Tuning an antibody against an archaeal glutaredoxin family protein

Our target is a glutaredoxin family protein from Archaea: MLSVTIYTKKECHLCLIAKEELEIIRREFHFTLEEVDIEKDAFAYEKFKHQIPIVEVDGEIISSGKVNGKKLKDKLKQGSQLR

Our starting binder is an antibody Fv: VH: EVQLVESGGGLVQPGGSLRLSCAASGFTISSAIMHWVRQAPGKGLEWVASIMPSLGLTSYADSVKGRFTISADTSKNTAYLQMNSLRAEDTAVYYCARFEYDPNTHGYGFAYWGQGTLVTVSS VL: DIQMTQSPSSLSASVGDRVTITCRASQSVTWGLAWYQQKPGKAPKLLIYSASRLASGVPSRFSGSRSGTDFTLTISSLQPEDFATYYCQQTFSSRFTFGQGTKVEIK

A model of the two together, with the target as the first chain:
Amino acid sequence: MLSVTIYTKKECHLCLIAKEELEIIRREFHFTLEEVDIEKDAFAYEKFKHQIPIVEVDGEIISSGKVNGKKLKDKLKQGSQLR
Amino acid sequence: EVQLVESGGGLVQPGGSLRLSCAASGFTISSAIMHWVRQAPGKGLEWVASIMPSLGLTSYADSVKGRFTISADTSKNTAYLQMNSLRAEDTAVYYCARFEYDPNTHGYGFAYWGQGTLVTVSS
Amino acid sequence: DIQMTQSPSSLSASVGDRVTITCRASQSVTWGLAWYQQKPGKAPKLLIYSASRLASGVPSRFSGSRSGTDFTLTISSLQPEDFATYYCQQTFSSRFTFGQGTKVEIK
């Protein structure tokens, strides 16, 4: 089962939109979803603060600033994660 | 091509001070996160401190916080560990290591290590 | 701090055996997990980074995997030169904590 990670922070409107889009995609595909708050680590914050939300599948970043639904679905189809 | 050379270890009394140096070649430390990792005799690896020289951001293990200071001089391509108020439990081989962050790989791990410098704290 | 708990603390195995070492993180580190090999008197050597990626020059008998917060280092066919202590390390946060180590002894 593929692992999807989203990197976010508090008070991030684009992060809320991205999380909602991931839940819509999750209705069609099986994947684990974890959310990482970049504000909990100063090094992570400085590295990512201008790129969030970041979406990652099995350790590969597939989009930043928004969800790339086509790219995510393509990865999930290759892994046979269709519900 | 990438090399890290530690220096400054030695014998010191409890309560004393010592400064370790890590001279880097084959890369620019401002592009990396530099680390000190220690290993007490017969014990495992313990992360001590890190610095992101480009931003001056630092992080310390609780066991050394307030006593040790990590710093960098990018003009000399060298990282430092200033160790104050030394205790017997600080006795260890101190390694310098490099971490280069790459979002697509979550970093390459600590691929480059120095050979270590021994610090002995003994009365 | 993210605690890294390795098991077992030591093991003995024969040449050719499949060896598995586990490392559990106290909270998610995503894929930010590295494995090291250390021989006496030497600096650690990177084996695996990003939980599953093989470092340059490391034999293909070494592999790593992730299941949630559980990470595994596998040596598919143990060789005499694999006698060493192995460490996991989280590389996700700026506190870069290590597991306590696993000593592998060749019978």
């Amino acid at each position: 089962m593929l692992s999807v990670t989203i990197y976010t922070k508090k008070e991030c409107h684009l992060c809320l939109i991205a999380k909602e889009e991931l839940e819509i995609i999750r209705r069609e595909f099986h994947f684990t979803l974890e959310e990482v708050d970049i504000e909990k680590d100063a090094f992570a914050y400085e590295k990512f603060k201008h790129q969030i939300p970041i979406v990652e599948v099995d350790g590969e970043i597939i989009s930043s600033g928004k969800v790339n639904g086509k790219k995510l679905k393509d990865k999930l189809k290759q892994g046979s994660q269709l519900r | 091509e990438v090399q890290l050379v530690e220096s400054g270890g030695g014998l010191v009394q409890p309560g004393g001070s010592l400064r370790l140096s890590c001279a880097a070649s084959g890369f620019t430390i401002s592009s990396a996160i530099m680390h000190w990792v220690r290993q007490a005799p017969g014990k495992g690896l313990e992360w001590v401190a890190s610095i992101m020289p480009s931003l001056g951001l630092t992080s310390y293990a609780d066991s050394v916080k307030g006593r040790f200071t990590i710093s960098a001089d990018t003009s000399k391509n060298t990282a430092y560990l200033q160790m104050n108020s030394l205790r017997a439990e600080d006795t260890a081989v101190y390694y310098c290591a490099r971490f280069e962050y790459d979002p697509n790989t979550h970093g390459y791990g600590f691929a480059y290590w120095g050979q270590g410098t021994l610090v002995t704290v003994s009365s | 701090d993210i605690q890294m708990t390795q098991s077992p603390s030591s093991l003995s195995a024969s040449v050719g055996d499949r060896v598995t070492i586990t490392c559990r993180a106290s909270q998610s580190v995503t894929w930010g997990l590295a494995w090291y090999q250390q021989k006496p008197g030497k600096a650690p050597k990177l084996l695996i980074y990003s939980a599953s990626r093989l470092a340059s020059g490391v034999p293909s008998r070494f592999s790593g995997s992730r299941s949630g917060t559980d990470f595994t280092l596998t040596i598919s066919s143990l060789q005499p030169e694999d006698f060493a202590t192995y460490y996991c390390q989280q590389t996700f946060s700026s506190r870069f904590t290590f597991g306590q180590g696993t000593k592998v002894e060749i019978k």

The site spans a helical patch, several strands and nearby loops. At the outset, the heavy chain covers the target's helical Phe43, Glu46, Lys47 and Phe48 and reaches Glu56 on a strand. The light chain meets target Tyr7, Glu34 and Val36 on the strands, and Asp41, Asp58 and Gly59 in loops. Numbering runs sequentially along each chain, not by an antibody scheme.

Every structure and outcome here is computed, not measured. Each step alters the best design so far, which I call the reference.

We begin with light-chain Arg53 to Ile, where the arginine only grazes target Gly59. Relative to the reference, this weakens the predicted association, so arginine stays. The variant has no reliable placement, and so faint a contact explains little, though positive charge may suit this acidic neighborhood.

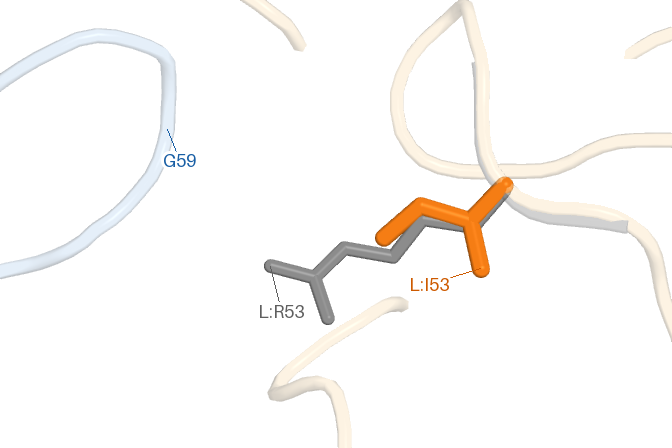
Light-chain Arg53 to Ile is overlaid on the earlier pose near target Gly59, with the old side chain gray, the new orange and the target blue. These views use one predicted model apiece and draw its polar contacts as dashes; the text goes by what most predictions agree on, which may be fewer bonds.

Next come heavy-chain Leu55 to Phe and Tyr101 to Arg. The leucine rests against target Glu46, the tyrosine against Lys47 and Phe48. The pair impairs modelled binding and is dropped. No dependable pose emerges. Arginine might be repelled by target Lys47, but I cannot separate the two substitutions.

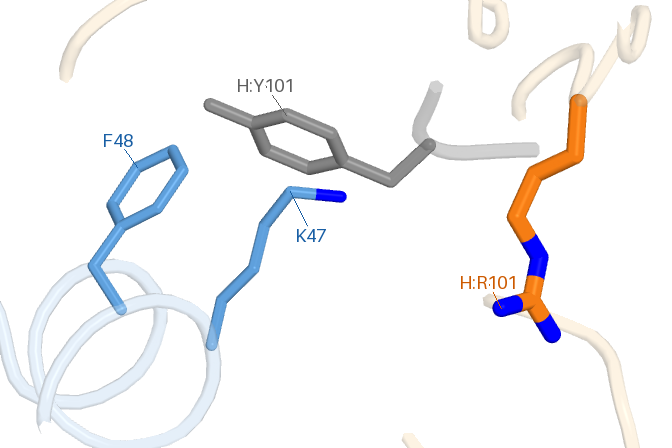
Heavy-chain Tyr101 to Arg is overlaid on the earlier pose beside target Lys47 and Phe48.

Now take heavy-chain Leu57 to Ser, where leucine lies against target Phe43 and Glu46. All told, the variant is predicted to bind more weakly, and we keep leucine. Its geometry is uncertain, but a small polar serine probably covers the phenylalanine poorly.

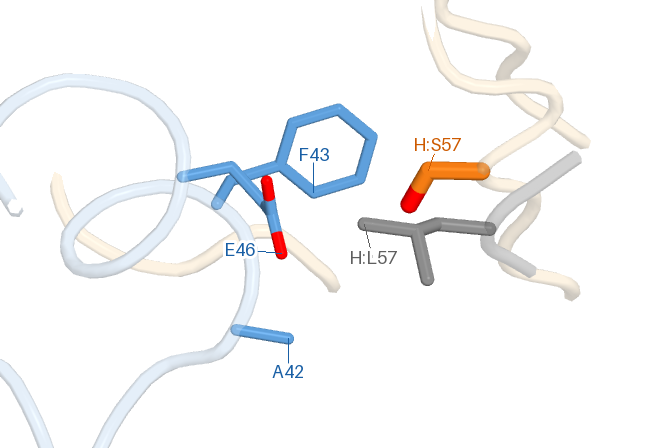
Heavy-chain Leu57 to Ser appears with target Ala42, Phe43 and Glu46.

The next step pairs light-chain Ser28 to His with Arg53 to His. The serine hydrogen-bonds to target Glu34, while the arginine brushes Gly59. The computed call is worse, so the reference stands. Without a trustworthy pose, I can only suspect a disturbed hydrogen bond, the lost charge, or both.

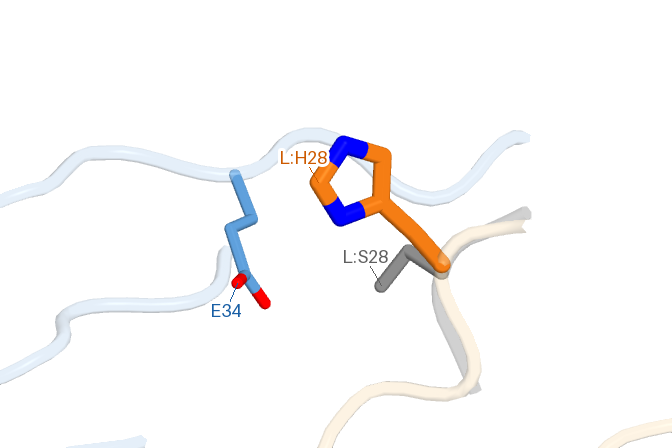
Light-chain Ser28 to His is shown beside target Glu34.

Then comes heavy-chain Leu57 to Phe, again replacing the leucine against target Phe43 and Glu46. My guess, from the prediction, is that this weakens binding, so leucine remains. The new contacts are unresolved, but hydrophobicity alone seems insufficient, and a rigid ring may fit less well.

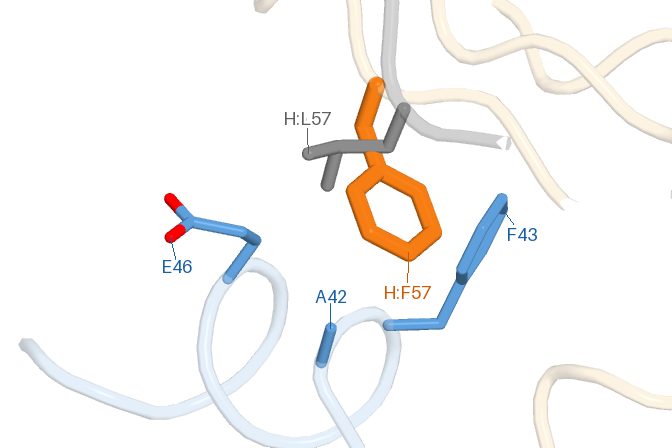
Heavy-chain Leu57 to Phe appears with target Ala42, Phe43 and Glu46.

In the same loop we have heavy-chain Met52 to Trp, where methionine touches target Phe43. Following this substitution, the binder is expected to hold more tightly, and it becomes the reference. Tryptophan keeps that contact and extends to target Glu46 and Lys47, while heavy-chain Tyr101 gains a hydrogen bond to the Lys47 backbone. The broad indole probably helps by covering more of the helix.

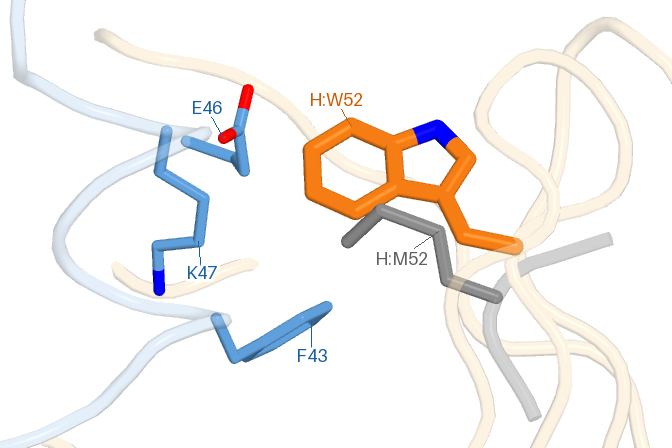
Heavy-chain Met52 to Trp is shown with target Phe43, Glu46 and Lys47.

Now consider heavy-chain Trp52 to Ala with light-chain Ser94 to Ala. The tryptophan spans that helical patch. The serine touches target Phe43 and hydrogen-bonds to Asp41 through both backbone and side chain. Relative to the reference, the predicted association is far weaker, and neither is kept. No pose is convincing. Removing both indole and hydroxyl plausibly strips support around target Phe43, though their shares are unknown.

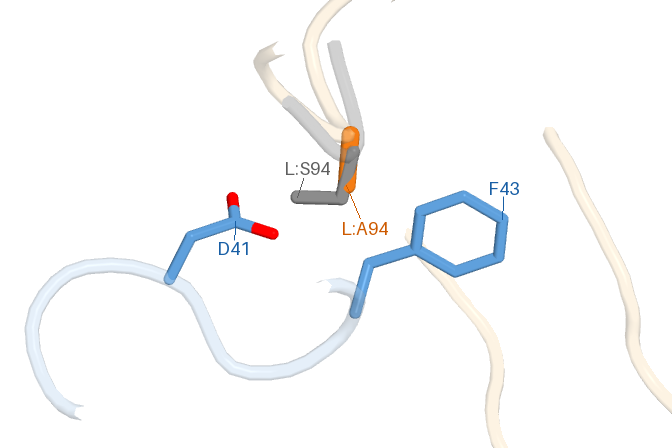
Light-chain Ser94 to Ala is overlaid on the earlier pose with target Asp41 and Phe43.

Light-chain Trp31 to Gln replaces a ring lying against target Glu56, Asp58 and Gly59. It impairs computed binding, so tryptophan stays. Glutamine retains only the latter two contacts. Light-chain Thr30 also loses its packing and hydrogen bond with target Tyr7, and a new bond from light-chain Arg66 to target Ser3 apparently fails to compensate. The ring may help seat its whole loop.

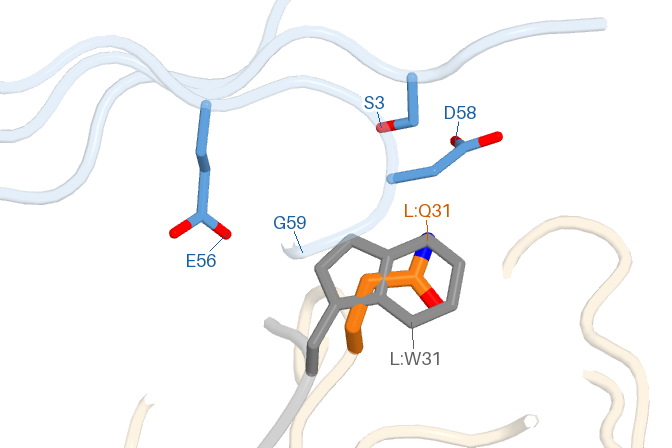
Light-chain Trp31 to Gln appears with target Ser3, Glu56, Asp58 and Gly59.

Next are light-chain Phe92 to His and Ser94 to Arg. The phenylalanine covers target Val36, and the serine engages Asp41 and Phe43. All told, this variant is modelled to bind far more weakly, and we leave it behind. It cannot be placed reliably. Histidine may be too polar for the valine, or arginine too large for the serine's space, despite the nearby acid.

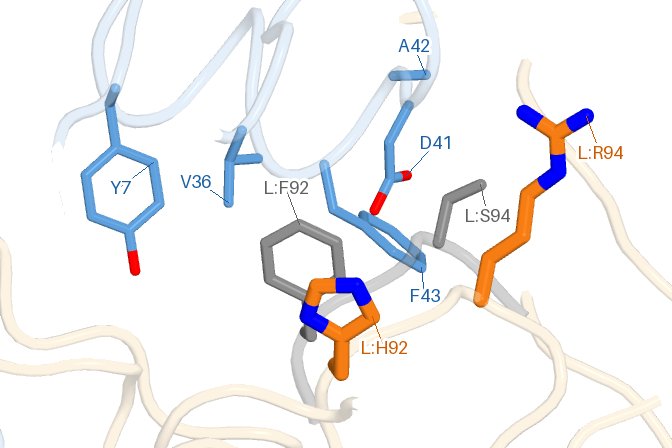
Light-chain Phe92 to His and Ser94 to Arg appear with target Tyr7, Val36, Asp41, Ala42 and Phe43.

We turn to heavy-chain Leu57 to Glu. In the current reference, leucine sits against target Ala42 and Phe43. The predicted call is far worse, so leucine is retained. The pose is uncertain, but a charge against nonpolar groups, near target Glu46, is probably costly.

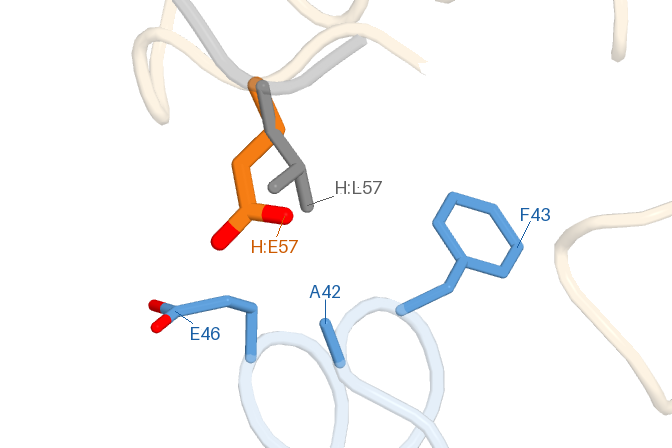
Heavy-chain Leu57 to Glu is overlaid on the earlier pose with target Ala42, Phe43 and Glu46.

Heavy-chain Asp102 to Pro and light-chain Gly32 to Arg change two residues with no consistent target contact. My reading of the prediction is that they strengthen binding, and both enter the reference. Arginine hydrogen-bonds to target Tyr7 and forms a salt bridge with Glu56, while proline makes no lasting contact. Heavy-chain Ser59 now touches target Phe43, and heavy-chain His106 touches target Phe48 and Ile61.

In exchange, target Tyr7 loses hydrogen bonds from heavy-chain His106 and light-chain Thr30, and the target's Lys47 backbone loses its bond from heavy-chain Tyr101. Arginine is the tempting explanation, but proline could be shaping its loop, so credit belongs to the pair.

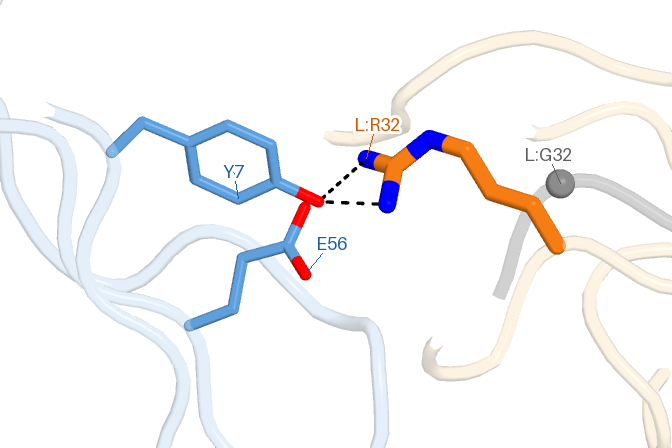
Light-chain Gly32 to Arg is shown with target Tyr7 and Glu56.

Now heavy-chain Leu57 to Thr accompanies light-chain Arg32 to Asn. The leucine meets target Ala42 and Phe43, and the arginine holds Tyr7 and Glu56. Following these substitutions, the binder is expected to hold far less tightly, so the reference stands. With no credible pose, I infer that the shorter side chains sacrifice nonpolar cover and a salt bridge, either of which could matter.

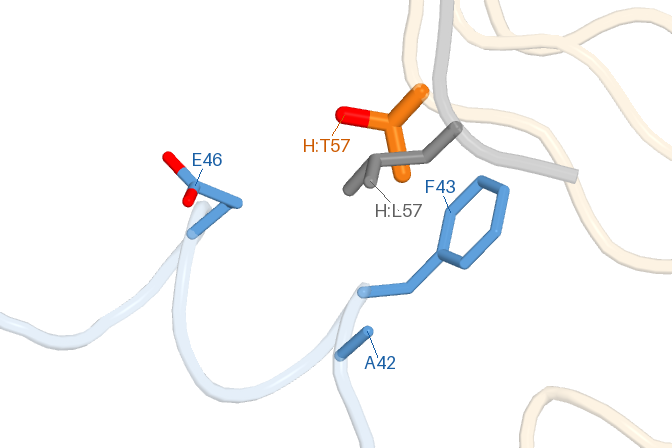
Heavy-chain Leu57 to Thr appears with target Ala42, Phe43 and Glu46.

Light-chain Thr30 to Val exchanges a hydroxyl for a methyl. By now the threonine only skims target Thr5, Tyr7, Glu34 and Val36. Relative to the reference, valine strengthens the predicted association and is carried forward. It settles against target Thr5, Glu34 and Val36. With the hydrogen bond to Tyr7 already gone, a nonpolar group probably suits these strands better.

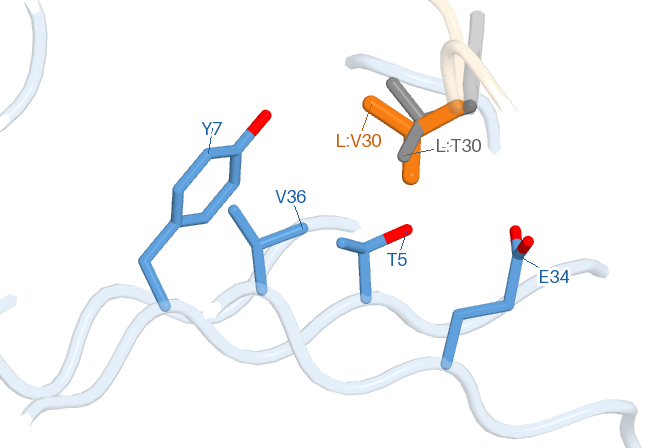
Light-chain Thr30 to Val is shown with target Thr5, Tyr7, Glu34 and Val36.

Next come heavy-chain Pro102 to Gln and His106 to Tyr. Proline has no regular target partner, while histidine touches target Tyr7, Phe48, Glu56 and Ile61 and hydrogen-bonds to Glu56. The pair hardly moves modelled binding and is not adopted. Glutamine finds no partner either, and tyrosine lies against target Phe48, Ile54 and Ile61 without the hydrogen bond. Nonpolar contact may offset the polar loss.

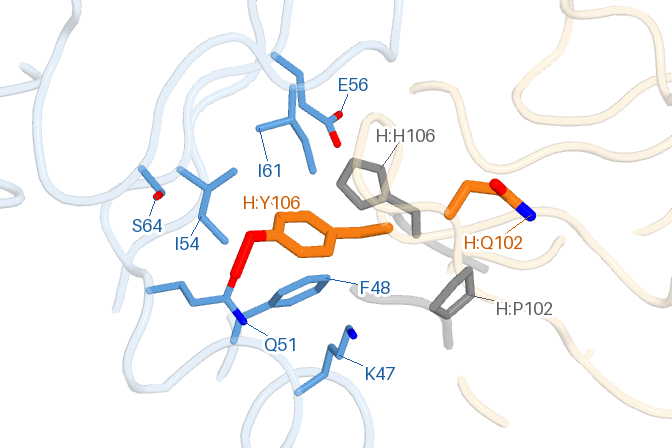
Heavy-chain Pro102 to Gln and His106 to Tyr appear with target residues including Phe48, Ile54, Glu56 and Ile61.

Heavy-chain Thr58 to Ser trims a residue at the fringe of target Phe43. All told, the variant is predicted to bind about the same, so threonine stays. Serine is equally peripheral, and heavy-chain Ser59 loses its contact with that phenylalanine, suggesting that neither this contact nor the methyl contributes much.

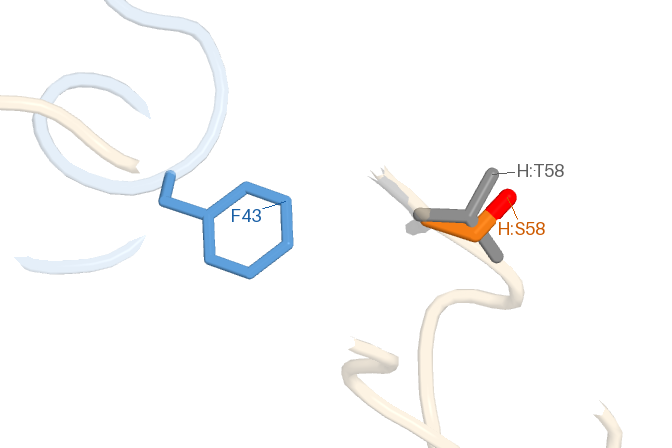
Heavy-chain Thr58 to Ser is shown near target Phe43.

Now take heavy-chain Leu55 to Ser with light-chain Ser52 to Lys. The leucine touches target Glu46, while the original serine has no stable contact. The computed call is better, and both are kept. The new serine still meets target Glu46, and lysine lies against target Asp58, forming a salt bridge. That charge pairing plausibly helps, although neither substitution is tested alone.

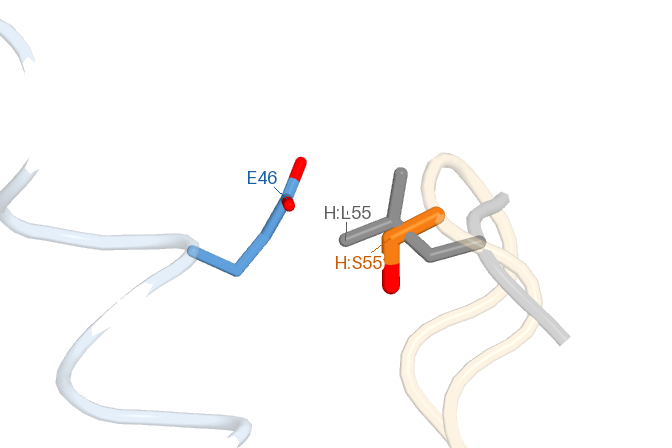
Heavy-chain Leu55 to Ser is shown beside target Glu46.

That gives our best design, with a confidently modelled interface and far better predicted binding than the start. It carries heavy-chain Met52 to Trp, Leu55 to Ser and Asp102 to Pro, with light-chain Thr30 to Val, Gly32 to Arg and Ser52 to Lys.

Here is its sequence: VH: EVQLVESGGGLVQPGGSLRLSCAASGFTISSAIMHWVRQAPGKGLEWVASIWPSSGLTSYADSVKGRFTISADTSKNTAYLQMNSLRAEDTAVYYCARFEYPPNTHGYGFAYWGQGTLVTVSS VL: DIQMTQSPSSLSASVGDRVTITCRASQSVVWRLAWYQQKPGKAPKLLIYSAKRLASGVPSRFSGSRSGTDFTLTISSLQPEDFATYYCQQTFSSRFTFGQGTKVEIK

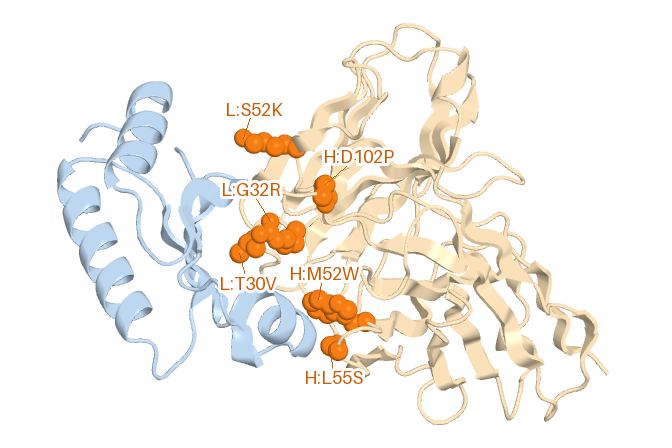
The whole final complex shows the target pale blue, the binder pale orange and side chains that differ from the start as orange spheres.

So what does this target want? Around its Phe43, the predictions favor well-fitted nonpolar cover, with a broad tryptophan at heavy-chain 52 and leucine at heavy-chain 57. Over its strands and adjoining loop, they favor valine at light-chain 30, at least with light-chain Arg32 present, and tryptophan at light-chain 31.

They also lean toward positive partners for its acids. In the final model, light-chain Arg32, Lys52, Arg53 and Arg66 pair with target Glu56, Asp58, Glu60 and Glu34, respectively. Paired substitutions suggest, less firmly, preserving the small hydrogen-bonding light-chain Ser28 and Ser94, along with the aromatic light-chain Phe92 and heavy-chain Tyr101. The predictions argue against polar, acidic or aromatic replacements at heavy-chain 57, against losing the ring at light-chain 31, and against giving up positive charges that face the target's acids.